# An antibody Fv against a Hyphomicrobiales DUF3144 protein

The starting design was a 229-residue antibody Fv that had no well-defined modelled position on its target, a DUF3144 domain-containing protein from Hyphomicrobiales. All structures and changes in binding described here were predicted by computation, and none was checked by measurement.

Target sequence, possibly a single domain of the protein: MNGTENGTARTDKSSETEKFVRLADRFIRVANSANSKLLATDIHMAFLYGAARYNAFVAKNVMDVDDHEAFVTEMAAAYTEMLRNHLADPSV

Starting design: VH: EVHLVESGGALVKPGGSLKLSCAASGFIILINRMSWVRQTPDKRLEWVATIGRGGGTTYYPDSVKGQFTISRDNAKNTLYLQMSSLKSEDTAMYYCSIRGLVFKTYWGQGTSVTVSS VL: DVLMTQTPLSLPVSLGDQASISCKSSQSVLYNNYYDSLEWYLQKPGQSPKLLVYKASSRASGVPDRFSGSGSGTDFTLKISRVEAEDLGTYYCFQSGPSTSAFGGGTKLEIK

The two are predicted to dock like this:
């Protein structure tokens, strides 16, 4: 099947995680492409800068978060846990 | 919309085992911490397990440590609780729960576990 | 494990009264040296618990200003300045740490 919609309604619900991972993979592919001209040690900091800026935009303009420091605390905790998990992953 | 549906609750004999499931939709468990909370017949709430993002780390209170095992299947977006050596004090309604962004909390409807001879 | 002691267990009131509920923890609930990770929930019959207060004193979205949380460290209080019929139910304090969490024993707020 060439990706027609006749089998996708149920799969779309069960593949929420797949769609999320594919989006994250697209960001990584952008970084890998940039690595042909830029150092990975510059690129990973550009990721961090961009994530901070975009997450601030979401907090202020999409979610209308009142308590910015609670948001910062939660996002930092989430990032810390995920980074440790990936550092422990032997396939990385 | 976030929806959590627990299943697998049953009547079991003391010493028995049971595995509970919690299916999530509208919510990605891969990037979130998930918990099990139980409510006993006297209406007391007790936290019984948490699993960290990605499933690498688990936490339990002393009362169930070594007895319960929390796990997840990220691809199926499903949380589990394996219970063993069940005792009458484990009789409760078992809920899965998640604390989302900005202190939002989500709970399932619960699944009933009764431990009785 | 942190032990949460909640008093009273039952609190009969008349509508319009002030109500006060106490929650004491066996150890500090300070999270990351920044905020007290102490929450208050209301559970009505047939419903799941609903968040009223987080960080000890911050009201959750949509919660009326007659609810106020206070305290720090190990001693916490929830006050309802004028009880309304919709406020009846069972209140729980809840502590979450980086590893473990704990609920208080509950306080049933009911009409006398």
């Amino acid at each position: 099947m060439n990706g027609t919609e006749n089998g996708t309604a149920r799969t779309d619900k069960s593949s929420e995680t797949e769609k999320f991972v594919r989006l994250a993979d697209r960001f990584i592919r952008v970084a890998n492409s940039a690595n042909s001209k830029l150092l990975a040690t510059d690129i990973h900091m550009a990721f961090l800068y961009g994530a901070a800026r975009y997450n601030a935009f979401v907090a202020k303009n999409v979610m209308d978060v009142d308590d910015h420091e609670a948001f910062v605390t939660e996002m930092a905790a989430a990032y810390t846990e995920m980074l440790r998990n990936h550092l422990a992953d032997p396939s990385v | 919309e976030v929806h959590l549906v627990e299943s697998g609750g049953a009547l079991v004999k003391p010493g028995g085992s049971l595995k509970l499931s919690c299916a999530a939709s509208g919510f990605i468990i891969l990037i979130n911490r998930m918990s099990w909370v139980r409510q006993t017949p006297d209406k007391r709430l007790e936290w019984v397990a948490t699993i960290g993002r990605g499933g690498g780390t688990t936490y339990y209170p002393d009362s169930v440590k070594g007895q319960f095992t929390i796990s997840r299947d990220n691809a199926k977006n499903t949380l589990y609780l394996q219970m063993s050596s069940l005792k009458s004090e484990d009789t409760a309604m078992y809920y899965c729960s998640i604390r989302g962004l900005v202190f939002k909390t989500y709970w399932g409807q619960g699944t009933s576990v009764t431990v009785s001879s | 494990d942190v032990l949460m002691t909640q008093t009273p267990l039952s609190l009969p009131v008349s509508l319009g009264d002030q109500a006060s509920i106490s929650c004491k923890s066996s150890q500090s609930v300070l999270y990351n040296n920044y905020y007290d990770s102490l929450e208050w929930y209301l559970q009505k019959p047939g419903q799941s618990p609903k968040l009223l207060v987080y960080k000890a004193s911050s009201r959750a979205s949509g919660v009326p200003d007659r609810f106020s949380g206070s305290g720090s460290g190990t001693d916490f209080t929830l006050k309802i300045s004028r009880v309304e019929a919709e406020d009846l139910g069972t209140y729980y304090c809840f502590q979450s740490g980086p590893s473990t969490s704990a609920f208080g024993g509950g306080t049933k707020l009911e009409i006398k």

Binder residues are labelled heavy or light and numbered sequentially along each chain. Each trial was built on the running best and compared with it.

## Loops of both chains

Trial 1 combined heavy Gly26Leu + heavy Gly54Asp + light Lys55Leu, and predicted affinity fell. Two flexible glycines gained side chains and CDR-L2 lost a positive charge. Neither design docked reliably, so no contact could explain the decline.

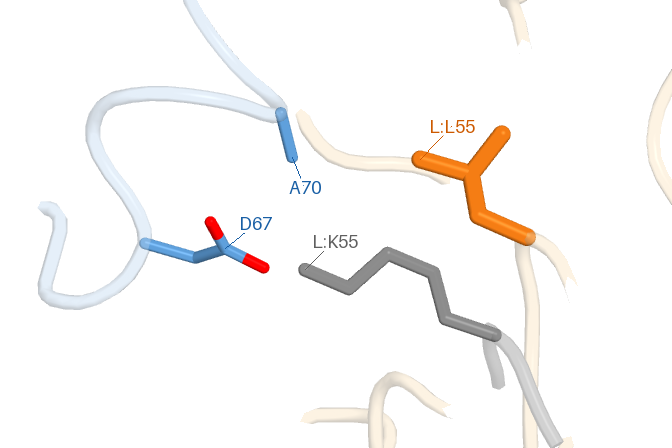
Light Lys55Leu with target Asp67 and Ala70, showing the old side chain in gray, the new one in orange and target residues in blue. In every panel, a dashed line is a polar contact in that particular model; the text counts only contacts that most of the models share.

In trial 2, heavy Ile28Thr + heavy Gly54Ala + light Tyr35Arg was predicted to diminish binding. The set traded two hydrophobic side chains for polar ones and added a methyl group in CDR-H2. The pose remained uncertain, leaving the cause unknown.

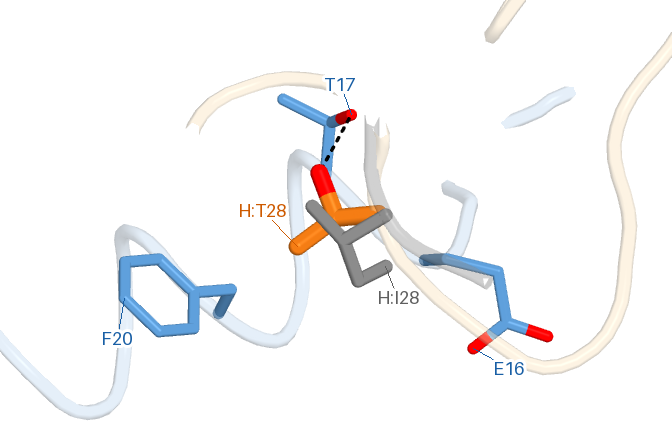
Heavy Ile28Thr with target Glu16, Thr17 and Phe20.

With heavy Phe27Trp + light Tyr34Ile + light Lys55Arg in trial 3, predicted binding was weaker. One aromatic ring grew, another became aliphatic and the positive charge stayed, but there was again no dependable interface to interpret.

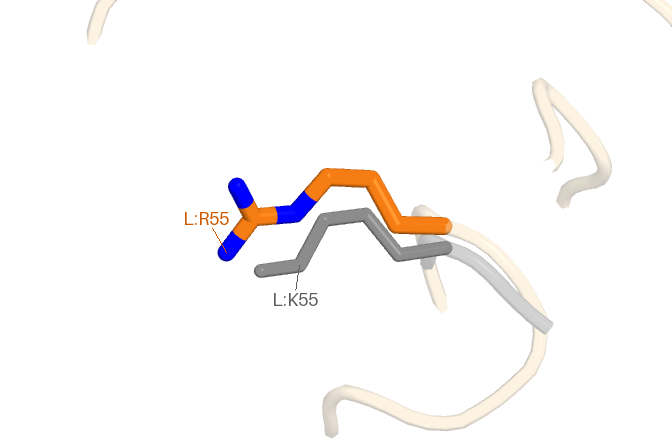
Light Lys55Arg, with the old binder laid onto the new pose and no target residue near enough to draw.

Trial 4, heavy Phe27Tyr + heavy Ile28Tyr + heavy Leu101His, was predicted to destabilize the complex. All three positions became more polar, and the Fv still found no settled placement. The starting design remained the running best.

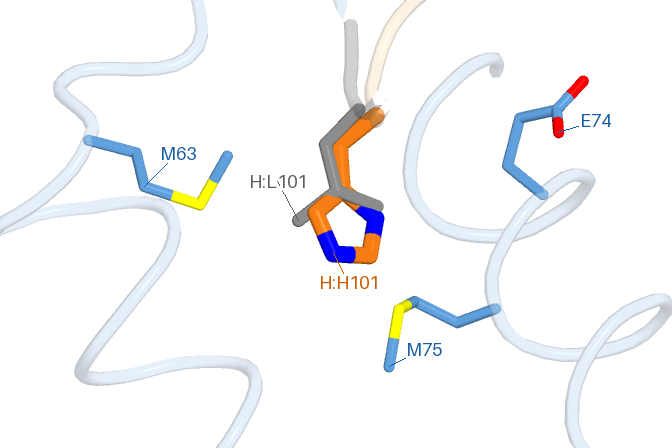
Heavy Leu101His with target Met63, Glu74 and Met75.

## CDR-H2, CDR-H3 and their neighbours

Trial 5 introduced heavy Gly54Ile + heavy Val102Ile + light Tyr34Asp, and predicted affinity rose sharply. A well-defined pose emerged. Heavy Ile54 supplied a hydrophobic side chain where glycine had none, resting against target Met82, Asn85 and His86. Heavy Ile102 lay against target Val65, Ala70 and Phe71, with a backbone hydrogen bond to target Glu74, while light Asp34 hydrogen-bonded to target Thr73.

The two isoleucines plausibly anchored the Fv by covering separate nonpolar patches, although no substitution was tested alone. All three were carried forward.

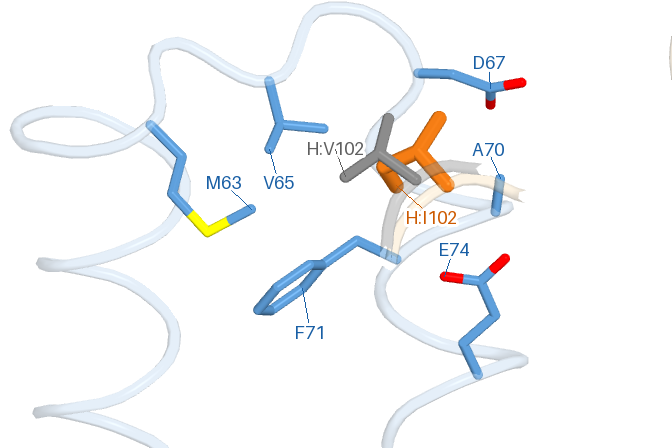
Heavy Val102Ile with target Met63, Val65, Asp67, Ala70, Phe71 and Glu74.

Trial 6 made heavy Arg53Val + heavy Ile54Val, and predicted binding was much weaker. The defined pose disappeared. Heavy Arg53 had formed a salt bridge with target Glu81, lain along target Ala78, Glu81 and Met82, and made backbone hydrogen bonds to target Glu81 and Asn85. Valine has neither its charge nor its reach, and shortening the adjacent isoleucine may have compounded the loss.

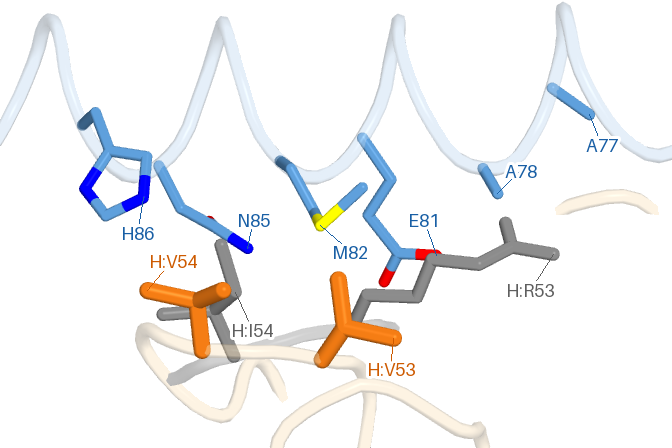
Heavy Arg53Val + heavy Ile54Val with target Ala78, Glu81, Met82, Asn85 and His86.

Heavy Arg33Thr + heavy Ile102Met, in trial 7, left predicted affinity essentially unchanged. Heavy Arg33's salt bridge to target Glu81 gave way to a marginal contact, and light Tyr54 lost a hydrogen bond to target Asp67. Heavy Met102 kept the isoleucine's packing and backbone bond, suggesting that this patch accepted another long aliphatic side chain. Either the lost bonds mattered little or methionine offset them. The running best did not change.

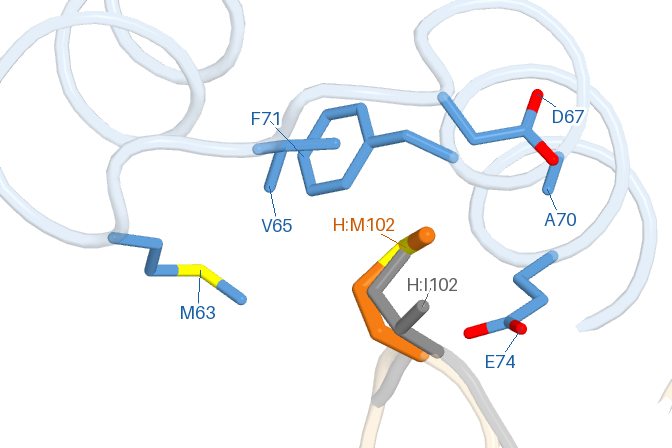
Heavy Ile102Met with target Val65, Ala70, Phe71 and Glu74.

In trial 8, heavy Arg53Val + heavy Ile54Tyr was predicted to destabilize the complex severely. The Fv again lost its defined placement. A larger ring at heavy 54 had done no more than a smaller valine to make up for the missing arginine, which pointed toward the shared substitution without isolating it.

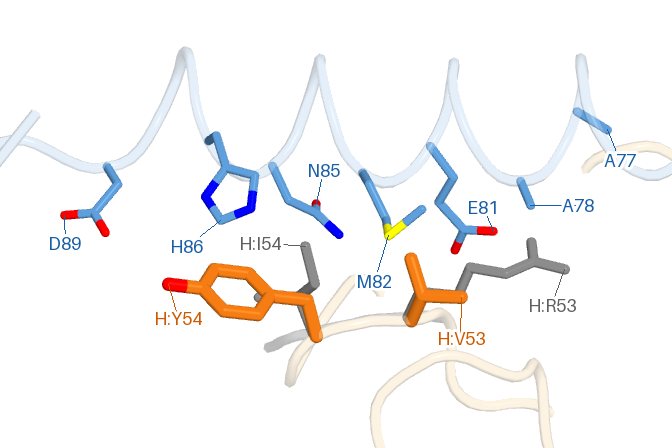
Heavy Arg53Val + heavy Ile54Tyr with target Glu81, Met82, Asn85, His86 and Asp89.

## CDR-H1 and CDR-L1

Trial 9, heavy Gly26Tyr + heavy Ile28Thr, was predicted to boost binding. Heavy Thr28 preserved the isoleucine's packing against target Glu16 and Phe20 and added a hydrogen bond to target Thr17. Threonine keeps a branched shape while offering a hydroxyl, which seemed to suit this partly polar helix face. Heavy Tyr26 only grazed target Glu16, losing the backbone hydrogen bond that glycine had made.

Both substitutions entered the running best. The same threonine had been part of the setback in trial 2, but with different partners and no settled pose.

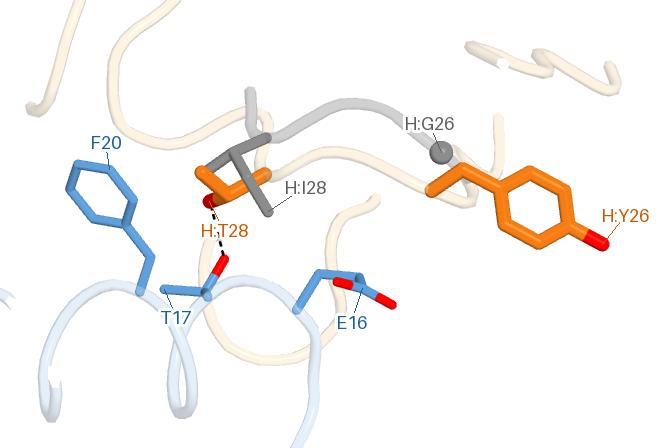
Heavy Gly26Tyr + heavy Ile28Thr with target Glu16, Thr17 and Phe20.

With heavy Tyr26Phe + light Asp34Ser in trial 10, predicted affinity rose. Light Asp34 had by then slipped to the margin of target Thr73, whereas serine both hydrogen-bonded to that residue and packed against it. Light Tyr31 also came into contact with it, although heavy Phe103 lost a backbone hydrogen bond to target Glu74.

A small, neutral hydroxyl may have let CDR-L1 sit closer to this acidic helix. Heavy Phe26 stayed as peripheral as the tyrosine, making the serine the likelier contributor. Both were kept.

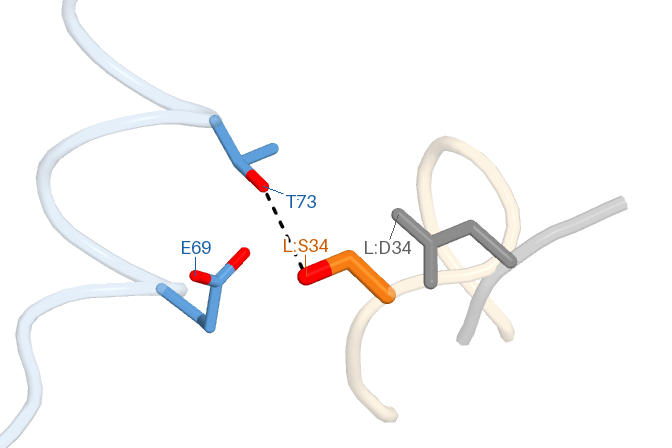
Light Asp34Ser with target Glu69 and Thr73.

Trial 11 tested heavy Phe27Leu + heavy Thr28Ile, and predicted binding was weaker. Heavy Ile28 retained contact with target Glu16 but lost the threonine's hydrogen bond to target Thr17 and its packing on target Thr17 and Phe20. Heavy Leu27 gave up the phenylalanine's faint touch on target Glu16.

Heavy Leu30 also left target Thr17, and framework residues heavy Asn74 and heavy Ala75 lost backbone hydrogen bonds to target Thr17 and Ser15, respectively. This whole edge appeared to loosen, through loss of the hydroxyl, a change in loop shape, or both.

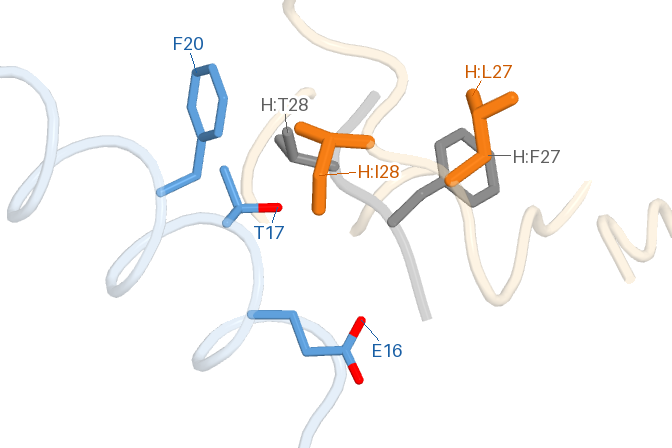
Heavy Phe27Leu + heavy Thr28Ile with target Glu16, Thr17 and Phe20.

## The heavy-chain loops

Trial 12 joined heavy Phe27Arg + heavy Gly52Asn + heavy Ile102Val, and predicted affinity fell steeply. No reliable pose survived. Heavy Ile102 had been nestled against target Met63, Val65 and Phe71, which the shorter valine may have covered less well. Heavy Phe27 and heavy Gly52 had made only glancing contacts, with target Glu16 and Glu81 respectively, but replacing them could have distorted their loops.

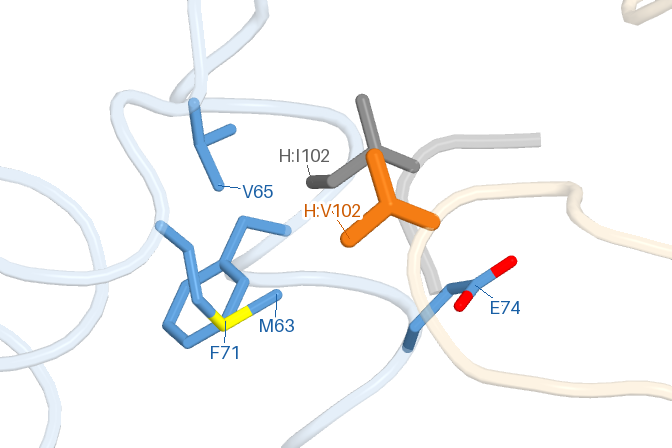
Heavy Ile102Val with target Met63, Val65, Phe71 and Glu74.

In trial 13, heavy Arg53Val + heavy Ile54Met was predicted to diminish binding. This time the pose held. Heavy Val53 kept the backbone hydrogen bonds and some packing on target Glu81, but lost the salt bridge and the contacts with target Ala78 and Met82. Heavy Met54 covered the same residues as isoleucine, and heavy Phe103 regained its backbone bond to target Glu74.

The arginine side chain was therefore the most evident loss. The milder decline than in trials 6 and 8 could have reflected either methionine's fit or the improved running best.

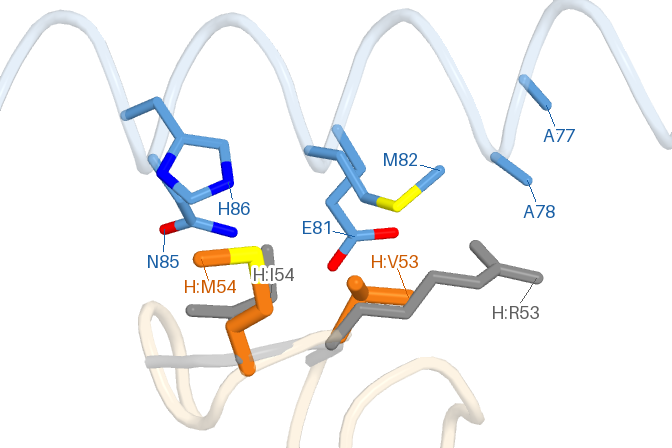
Heavy Arg53Val + heavy Ile54Met with target Ala78, Glu81, Met82, Asn85 and His86.

## Around target Phe20, Thr73 and Glu81

Trial 14 paired heavy Ile31Thr + light Tyr31Ile and was predicted to destabilize the complex greatly. Heavy Thr31 still touched target Phe20 and Met82, though with less nonpolar surface than isoleucine. Light Ile31 did not maintain the tyrosine's contact with target Thr73, and light Ser34 and light Tyr35 lost their hydrogen bond and packing there, respectively.

CDR-L1 thus seemed to work as a unit. Gains by heavy Ile102 at target Ala70 and heavy Phe103 at target Glu74 did not compensate.

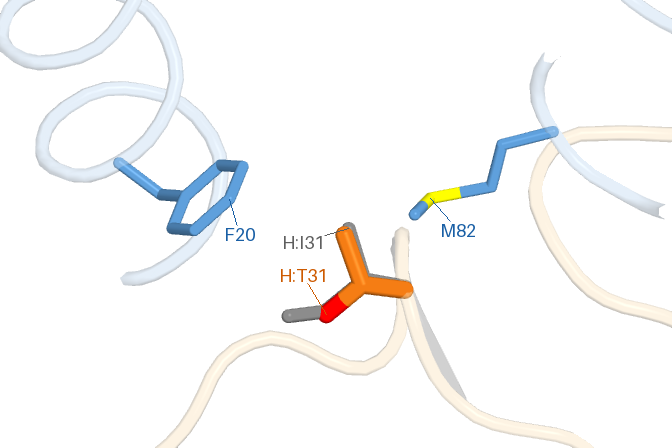
Heavy Ile31Thr with target Phe20 and Met82.

With heavy Ile31Tyr + light Ser34Gln + light Lys55Asn in trial 15, predicted binding was far weaker. Heavy Tyr31 touched target Phe20 but no longer bridged to target Met82. The longer light Gln34 lost serine's hydrogen bond and merely brushed target Thr73, from which light Tyr31 also withdrew. Light Asn55 replaced a salt bridge to target Asp67 with a hydrogen bond and added packing on target Ala70. Any of the three could have driven the decline.

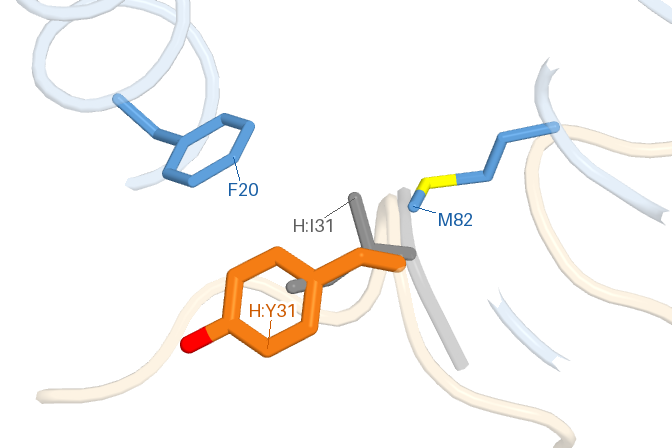
Heavy Ile31Tyr with target Phe20 and Met82.

Trial 16, heavy Arg53Ser + heavy Gly55Leu + heavy Leu101Gln, was predicted to diminish binding drastically. The pose became uncertain. The set removed the arginine paired with target Glu81, added bulk where glycine had skirted target Asn85, and put a polar amide in place of the leucine lying against target Met63. Their separate effects could not be resolved.

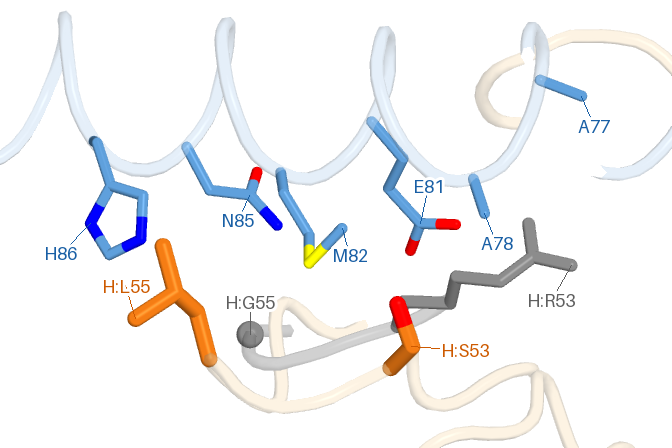
Heavy Arg53Ser + heavy Gly55Leu with target Ala78, Glu81, Met82, Asn85 and His86.

## The interface as a whole

The best design came from trial 10 and differed from the start by heavy Gly26Phe + heavy Ile28Thr + heavy Gly54Ile + heavy Val102Ile + light Tyr34Ser. Its predicted binding was far stronger, and its modelled interface was well defined.

Final design: VH: EVHLVESGGALVKPGGSLKLSCAASFFTILINRMSWVRQTPDKRLEWVATIGRIGGTTYYPDSVKGQFTISRDNAKNTLYLQMSSLKSEDTAMYYCSIRGLIFKTYWGQGTSVTVSS VL: DVLMTQTPLSLPVSLGDQASISCKSSQSVLYNNSYDSLEWYLQKPGQSPKLLVYKASSRASGVPDRFSGSGSGTDFTLKISRVEAEDLGTYYCFQSGPSTSAFGGGTKLEIK

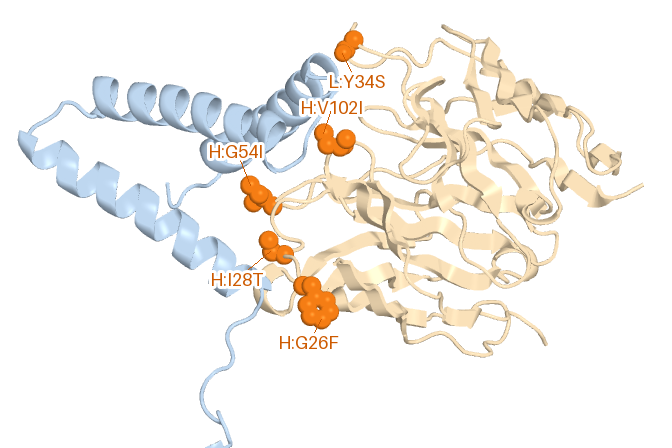
The final complex, with the target in pale blue, the binder in pale orange and side chains that differ from the start as orange spheres.

Although every trial mixed substitutions, the predictions favored aliphatic side chains at three places. These were heavy Ile54 against target Met82, Asn85 and His86, heavy Ile31 between target Phe20 and Met82, and heavy Leu101 and heavy Ile102 over the patch formed by target Met63, Val65 and Phe71. Methionine reproduced the contacts at heavy 54 and 102.

They also favored positive charges facing target acids, above all heavy Arg53 at target Glu81. Light Lys55 at target Asp67 had less direct support, and heavy Arg33 appeared more dispensable. Small hydroxyl side chains suited the target's threonines: heavy Thr28 at target Thr17, and light Ser34 at target Thr73, flanked by light Tyr31 and light Tyr35.

Changes to avoid, on these predictions, were removing heavy Arg53, shortening heavy 54 or 102 to valine, putting threonine or tyrosine at heavy 31, and losing light Tyr31 or enlarging light Ser34. Heavy Phe27 also seemed best left alone despite its slight contact, since every set that replaced it lowered predicted affinity.